The target is outer arm dynein light chain 1 from Trifolieae, or possibly one domain of it: MSNIIGDLREKAKVRVTGTVTGGTDGSSRVQWYKSYLSTLDENNLAALSTSTAVAKAFRIPPGAIGCYIVAKFTPMSPDGRSGEPTFVISDRTIECREG

The starting design is an 86-residue minibinder: MRTYRIEAIEIKTGRTMILDAPITDDMMESLLYQLAAGDEDPVAVAFEDPARGRTYELITRGGRLYARRVDPKDRRLYRARIIGVQ

Computed backbone of the complex, before any changes:
Amino acid sequence: MSNIIGDLREKAKVRVTGTVTGGTDGSSRVQWYKSYLSTLDENNLAALSTSTAVAKAFRIPPGAIGCYIVAKFTPMSPDGRSGEPTFVISDRTIECREG
Amino acid sequence: MRTYRIEAIEIKTGRTMILDAPITDDMMESLLYQLAAGDEDPVAVAFEDPARGRTYELITRGGRLYARRVDPKDRRLYRARIIGVQ
């Protein structure tokens, strides 16, 4: 099961933990979005990155304040085949850091 | 969505190309924020250059902006600079 971990404030870093099927595979892909909705709706996502081989943390930009953060995690096998993507949404909106 | 003009200079050769990069406002804000933060963690934004019909990505890393083609057979790396918006 994938989760977003990190501080849900602007300027903070977040990352996605992958489902346990072999640990931390650096070939998996993550795409970050913001959502104005508290529920996951693919038609209401605004991308903040593209889906690339980025397994590392993502720094939350100021434009995400007041929005939920959503991550699309796509597992990748060593032979380049992609698995079914998993979407996870944060349990609260992004807060202003110094508010 | 706006189209950004990107000057891309190939690191190994110095050869230059100009890319037209249609990128949403949200993605460009995110990219520029990551660039200004100077994090070593890379962030990428992909776009299709309509004149070339090829997909490229802008990549931030360590306060620097790079470009490369999204093609595993093309390993050229470019130093990138946003030189305009249309």

The site combines a target loop around A47, L48 and T50, a nonpolar patch at P61 and P62, and several basic residues, including K13, K34 and R59. The binder's first helix lies against L48 and the prolines, its third strand runs beside T50, and an acidic loop between them faces K13 and R59.

All structures and outcomes here are computed rather than measured, so any statement about binding is a prediction. Each candidate makes one or two substitutions in the baseline, the best design so far, and is compared with it. Substituted positions always belong to the binder.

## Candidate 1: position 30

The first substitution is S to N at position 30, in the helix. The serine rests against target L48 and hydrogen bonds to its backbone.

The candidate scores above the starting design and becomes the baseline. Asparagine preserves these interactions and also reaches target P61, so its extra length probably helps it span the site. Elsewhere, binder D39 gains a salt bridge to target K13, while binder Y33 and V43 lose contact with target K11 and F58, respectively.

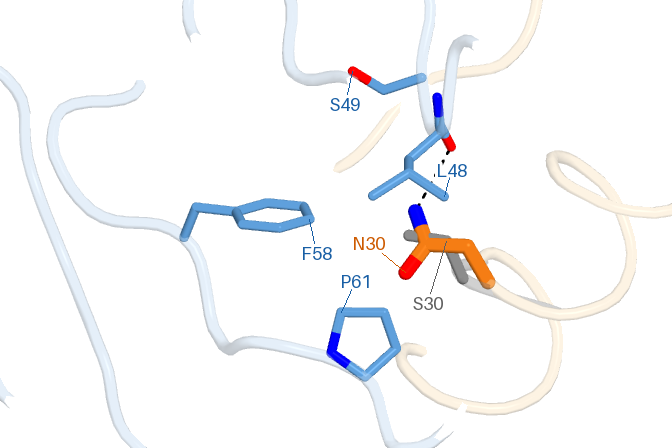
S to N at position 30, with the old side chain in gray, the new one in orange, and target L48, S49, F58 and P61 in blue. The close-ups each come from a single predicted structure, whose polar contacts are dashed; the text follows the consensus of the predictions, so the two can differ.

## Candidate 2: position 27

Next comes M to Y at position 27, where the helix lays a methionine across target A47, L48 and T50.

This scores far below the baseline, and the binder can no longer be placed reliably on the target. A flexible methionine may follow the contour of the loop in a way that a broad, rigid ring cannot. M27 stays.

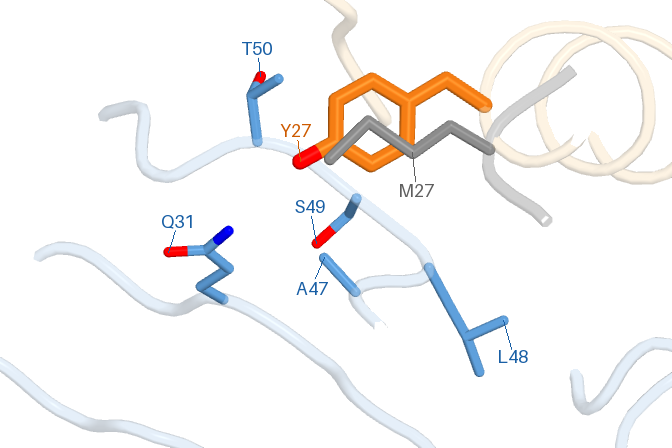
M to Y at position 27, beside target Q31, A47, L48, S49 and T50.

## Candidate 3: position 39

In the binder's loop, D to N at position 39 neutralizes a side chain that forms salt bridges with target K13 and R59.

The candidate scores about level with the baseline, which keeps D39. Asparagine only grazes K13 and R59. The aspartate's salt bridges may bring little net benefit, as often happens when water competes for charged groups.

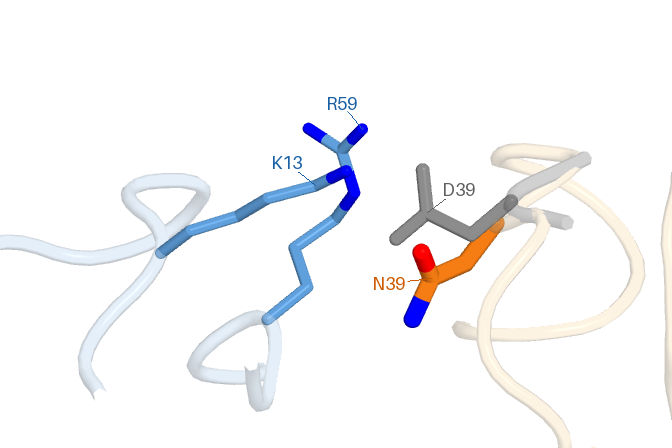
D to N at position 39, with target K13 and R59.

## Candidate 4: positions 26 and 27

This candidate pairs D to L at position 26 with M to F at position 27. Both lie in the helix, where D26 forms a salt bridge with target K34 and M27 covers target A47, L48 and T50.

The pair scores far below the baseline and is dropped, with no dependable model of the complex. Losing the charge, adding a ring, or both could be responsible.

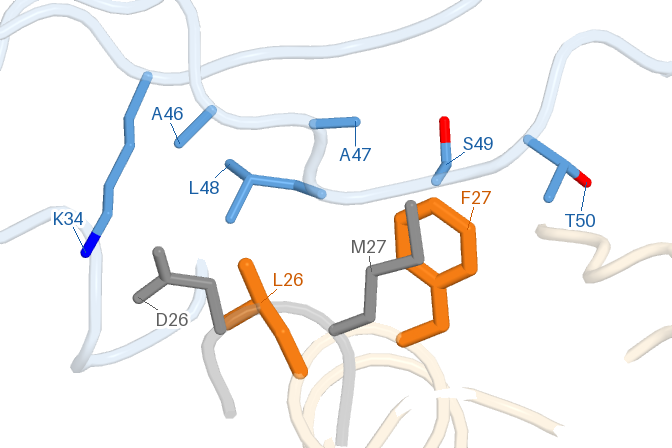
D to L at position 26 and M to F at position 27, near target K34 and A46 through T50.

## Candidate 5: position 26

Here D to W at position 26 is made alone, replacing the acidic partner of target K34 with a large aromatic group.

The result scores far below the baseline, and its binding geometry is uncertain. The lost salt bridge is a plausible cause, although tryptophan's bulk may also interfere. D26 is retained.

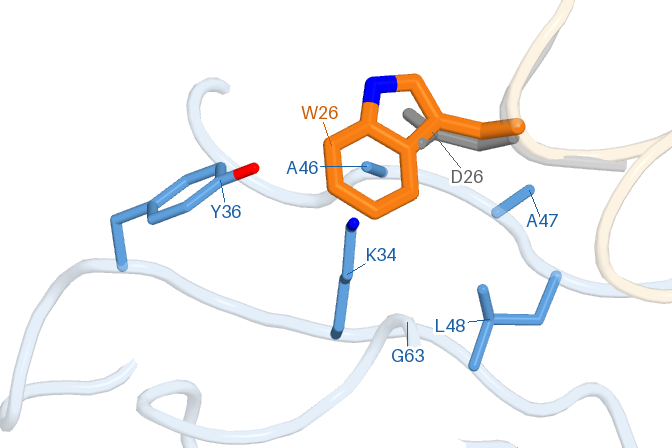
D to W at position 26, laid onto the earlier design's pose, with target K34, Y36, A46, A47, L48 and G63.

## Candidate 6: position 33

Farther along the helix, Y to L at position 33 replaces a ring that lies against target R59, P61 and P62.

Leucine scores far below tyrosine and yields no trustworthy placement, so Y33 remains. Flat aromatic faces pack well on prolines and arginines, and a shorter, branched side chain probably cannot cover the same surface.

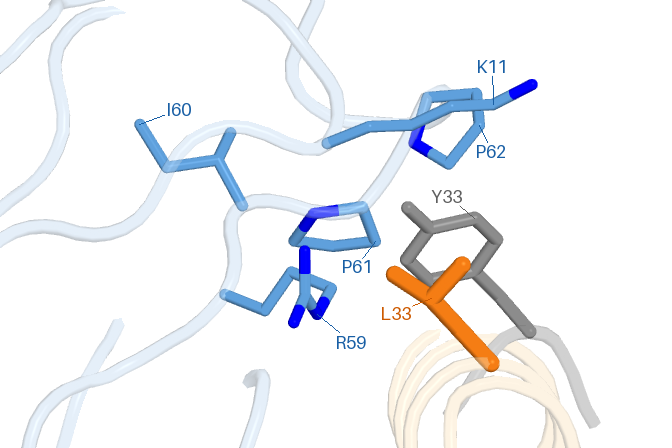
Y to L at position 33, facing target K11, R59, I60, P61 and P62.

## Candidate 7: position 44

In the third strand, the substitution is A to H at position 44. The alanine hydrogen bonds to target T50 through its backbone.

This candidate scores above the baseline and replaces it. Histidine preserves the backbone bonding and adds packing against target T52, while binder M27 picks up target S49. The likely gain is side-chain contact at a position that previously contributed through its backbone alone.

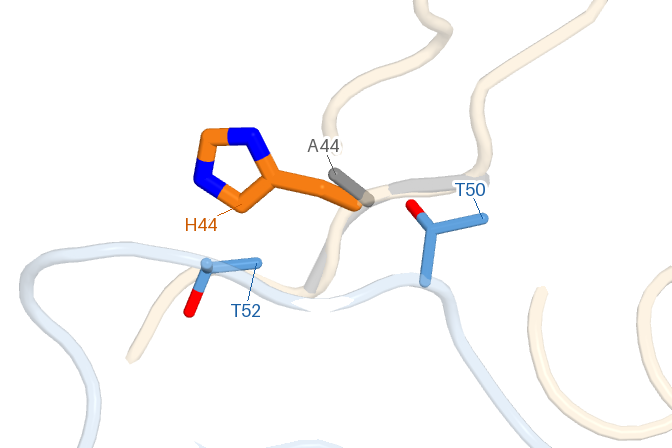
A to H at position 44, with target T50 and T52.

## Candidate 8: position 27

M to A at position 27 shortens the helix residue that now spans target A47 through T50.

Alanine scores below the baseline and is not kept. It merely brushes A47 and L48, and binder A46 loses its hydrogen bond to target T50. New packing of binder D26 against target K34 and A46 apparently fails to compensate. Taken with the tyrosine result, this suggests that position 27 needs both reach and flexibility.

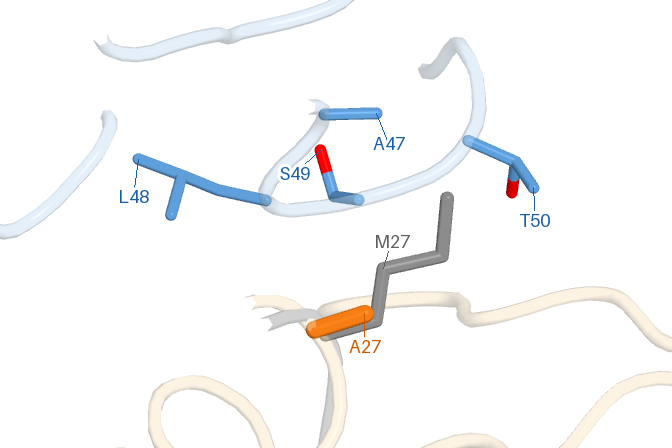
M to A at position 27, against target A47, L48, S49 and T50.

## Candidate 9: position 30

N to Y at position 30 alters the helix residue that hydrogen bonds to the backbone of target L48 and touches both L48 and P61.

The candidate scores far below the baseline, with no credible bound arrangement. A space that accepts serine or asparagine is probably too tight for tyrosine. N30 is carried forward.

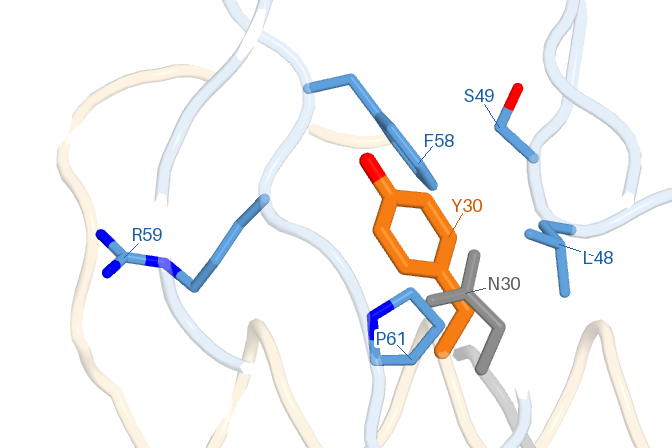
N to Y at position 30, among target L48, S49, F58, R59 and P61.

## Candidate 10: position 44

H to N at position 44 puts an amide in place of the ring that meets target T52, on the strand residue whose backbone bonds to T50.

Asparagine scores below histidine, which stays. Its backbone bonding survives, but the T52 contact disappears, as do binder M27's contact with target S49 and binder A46's hydrogen bond to T50. This supports the inference that histidine's ring helps seat the strand.

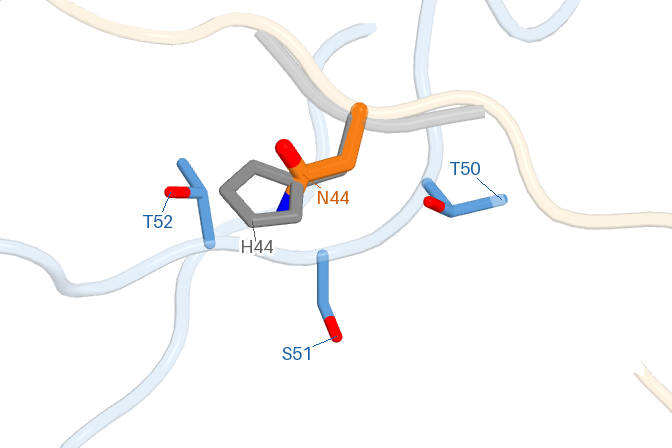
H to N at position 44, alongside target T50, S51 and T52.

## Candidate 11: position 37

A to I at position 37 enlarges a helix residue that makes only glancing contact with target R59.

The substitution scores below the baseline and is set aside. Isoleucine packs against R59, as does binder D39, but binder Y33 loses its hold on that arginine. The added bulk may trade a more useful contact for less useful ones.

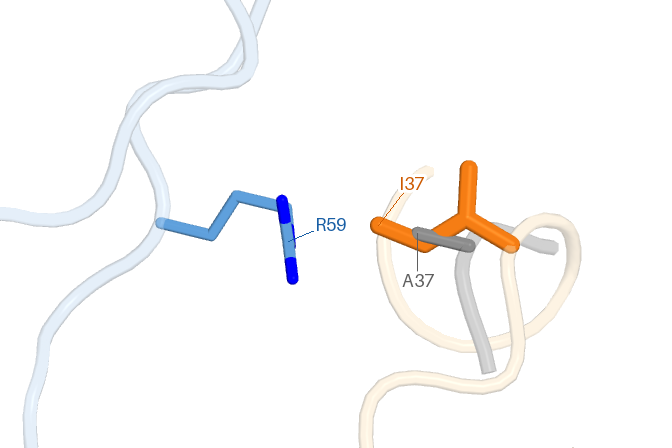
A to I at position 37, next to target R59.

## Candidate 12: position 33

Y to F at position 33 removes the hydroxyl from the ring resting on target R59, P61 and P62.

The two designs score about the same, and the baseline keeps tyrosine. Phenylalanine holds the same partners and adds target K11, while binder M27 loses target S49. Set beside the leucine result, this points to the aromatic ring as the important feature, with the hydroxyl dispensable.

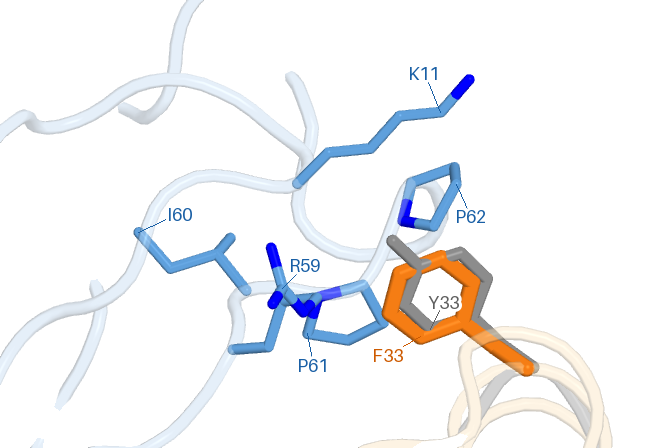
Y to F at position 33, with target K11, R59, I60, P61 and P62.

## Candidate 13: position 45

V to A at position 45 trims a strand residue that only skims target S49 and T50.

This scores below the baseline, so valine remains. Alanine keeps a faint contact with T50, and so small a change at the interface does not explain the outcome. Valine favors strand conformations and may support the binder's own structure.

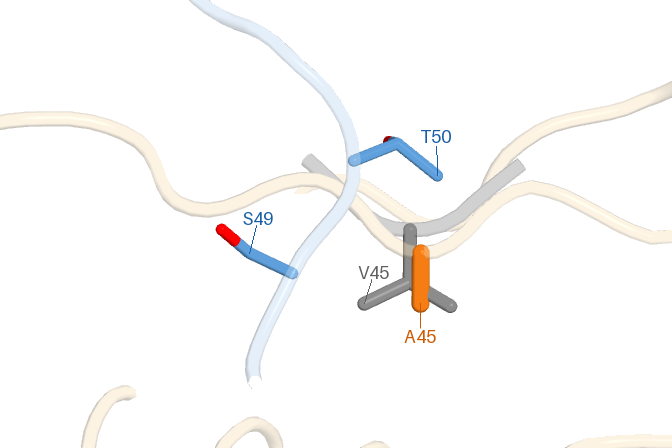
V to A at position 45, near target S49 and T50.

## Candidate 14: positions 26 and 44

D to L at position 26 is now combined with H to Y at position 44. The aspartate pairs with target K34, while the histidine bonds to target T50 and leans on T52.

The combination scores far below the baseline and is discarded. Leucine packs against target K34, A46 and L48, and tyrosine keeps histidine's partners while adding packing and a backbone hydrogen bond with target S51. Added contacts thus need not improve a design. The missing salt bridge is a reasonable suspect, since every candidate lacking D26 fares badly, but neither substitution is tested alone.

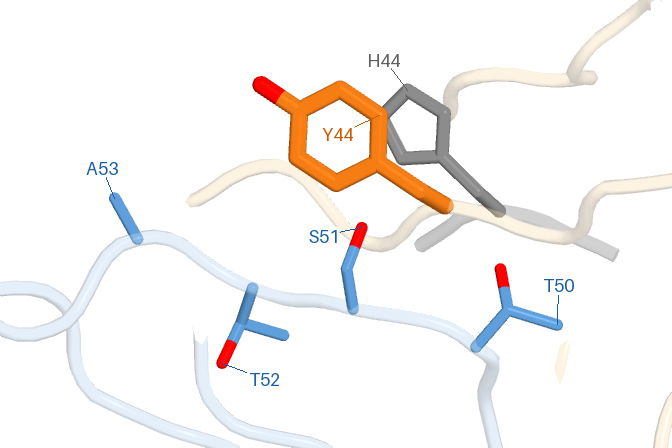
H to Y at position 44, with target T50, S51, T52 and A53.

## Candidate 15: positions 39 and 43

This candidate joins D to E at position 39, in the loop, with V to T at position 43, in the strand. The aspartate forms salt bridges with target K13 and R59, and the valine lightly touches target S49.

Together they score above the baseline, and both are adopted. Glutamate keeps the salt bridges and adds packing against R59, while threonine remains at the fringe of S49. A longer acid may reach its partners more comfortably, or threonine may offer a more polar surface with valine's shape. The credit cannot be divided between them.

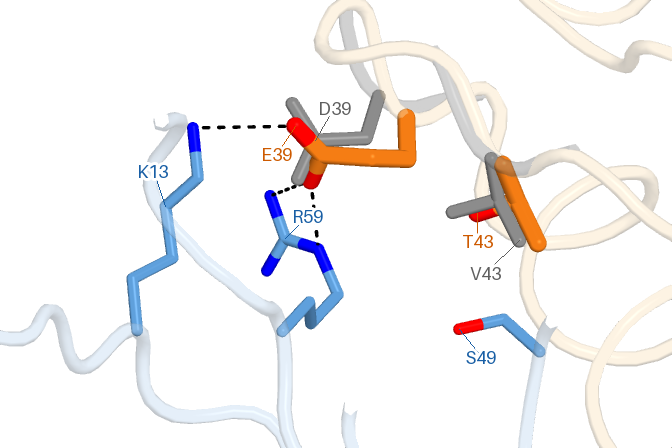
D to E at position 39 and V to T at position 43, with target K13, S49 and R59.

## Candidate 16: position 45

V to Q at position 45 introduces a longer, polar side chain where valine has marginal contact with target S49 and T50.

Glutamine scores far below the baseline and leaves the binder without a reliable placement. V45 stays. Since both alanine and glutamine fall short, valine's compact, branched, nonpolar shape may be what holds this strand in position.

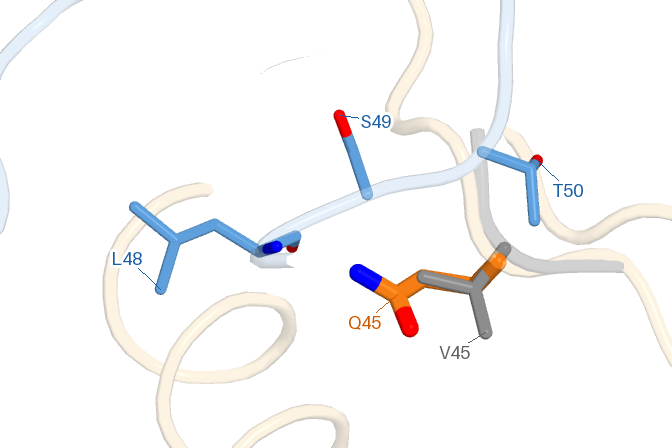
V to Q at position 45, laid onto the earlier design's pose, beside target L48, S49 and T50.

## Candidate 17: positions 37 and 41

A to D at position 37 accompanies D to Q at position 41. The helix alanine sits at the edge of target R59, and the loop aspartate forms a salt bridge with target K13.

The candidate scores far below the baseline and is rejected, its complex too uncertain to interpret. Aspartate may destabilize the helix or crowd the area near R59, and glutamine gives up the charge that pairs with K13. Either could account for the drop.

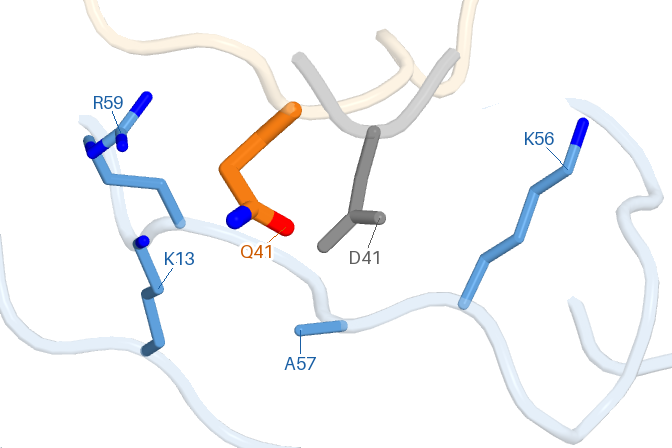
D to Q at position 41, with target K13, K56, A57 and R59.

## Candidate 18: position 46

A to S at position 46 adds a hydroxyl to a strand residue that packs against target T50 and hydrogen bonds to it through the backbone.

Serine scores roughly even with the baseline, and alanine is kept. Only a light touch on T50 remains, suggesting that the alanine's contacts contribute modestly.

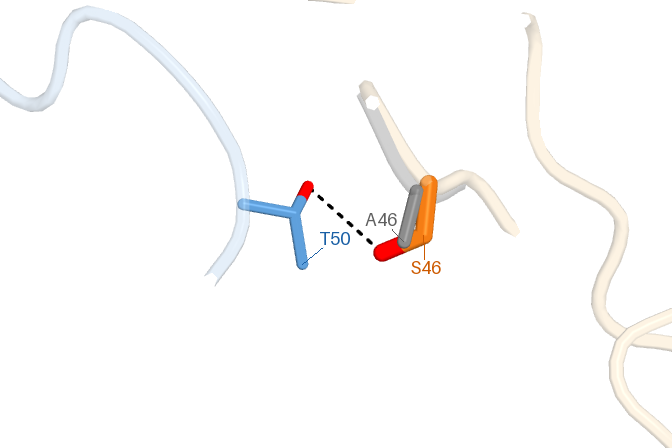
A to S at position 46, beside target T50.

## The resulting design

The best design is candidate 15, which scores far above the start and has a confidently predicted interface. It carries S to N at position 30, D to E at position 39, V to T at position 43 and A to H at position 44.

Its sequence is: MRTYRIEAIEIKTGRTMILDAPITDDMMENLLYQLAAGEEDPTHVAFEDPARGRTYELITRGGRLYARRVDPKDRRLYRARIIGVQ

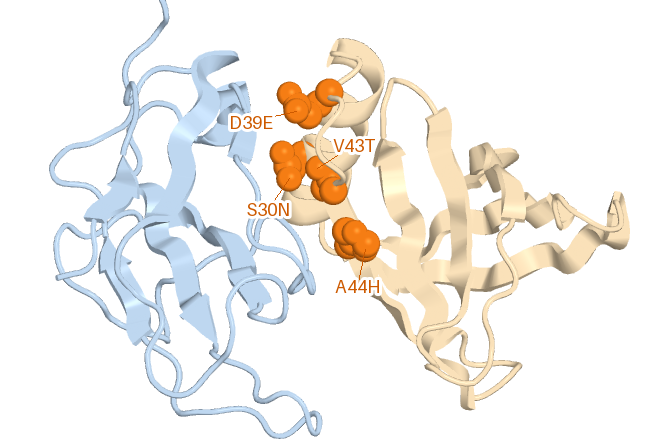
The whole final complex, with the target in pale blue, the binder in pale orange, and side chains that differ from the start as orange spheres.

Along the binder's helix, the predictions favor an acid at position 26 facing target K34, a long, flexible, nonpolar methionine at 27 across target A47 through T50, and a compact asparagine at 30 that bonds to the backbone of target L48 and reaches P61. Position 33 is best served by an aromatic ring, tyrosine or phenylalanine, against target R59, P61 and P62, with a small alanine nearby at 37.

In the loop and strand, the favored design presents E39 to target K13 and R59, and D41 to K13, although the benefit of E39 is seen only together with T43, and D41 is never changed alone. Histidine is preferred at 44, where the backbone pairs with target T50, though its packing on T52 is not evident in the final model. Valine is preferred at 45 despite its slight contact, and 46 accepts alanine or serine.

The predictions argue against large rings at 27 or 30, shortening 27, losing the ring at 33, adding bulk at 37, replacing the valine at 45, and exchanging the charge at 26 for hydrophobic surface.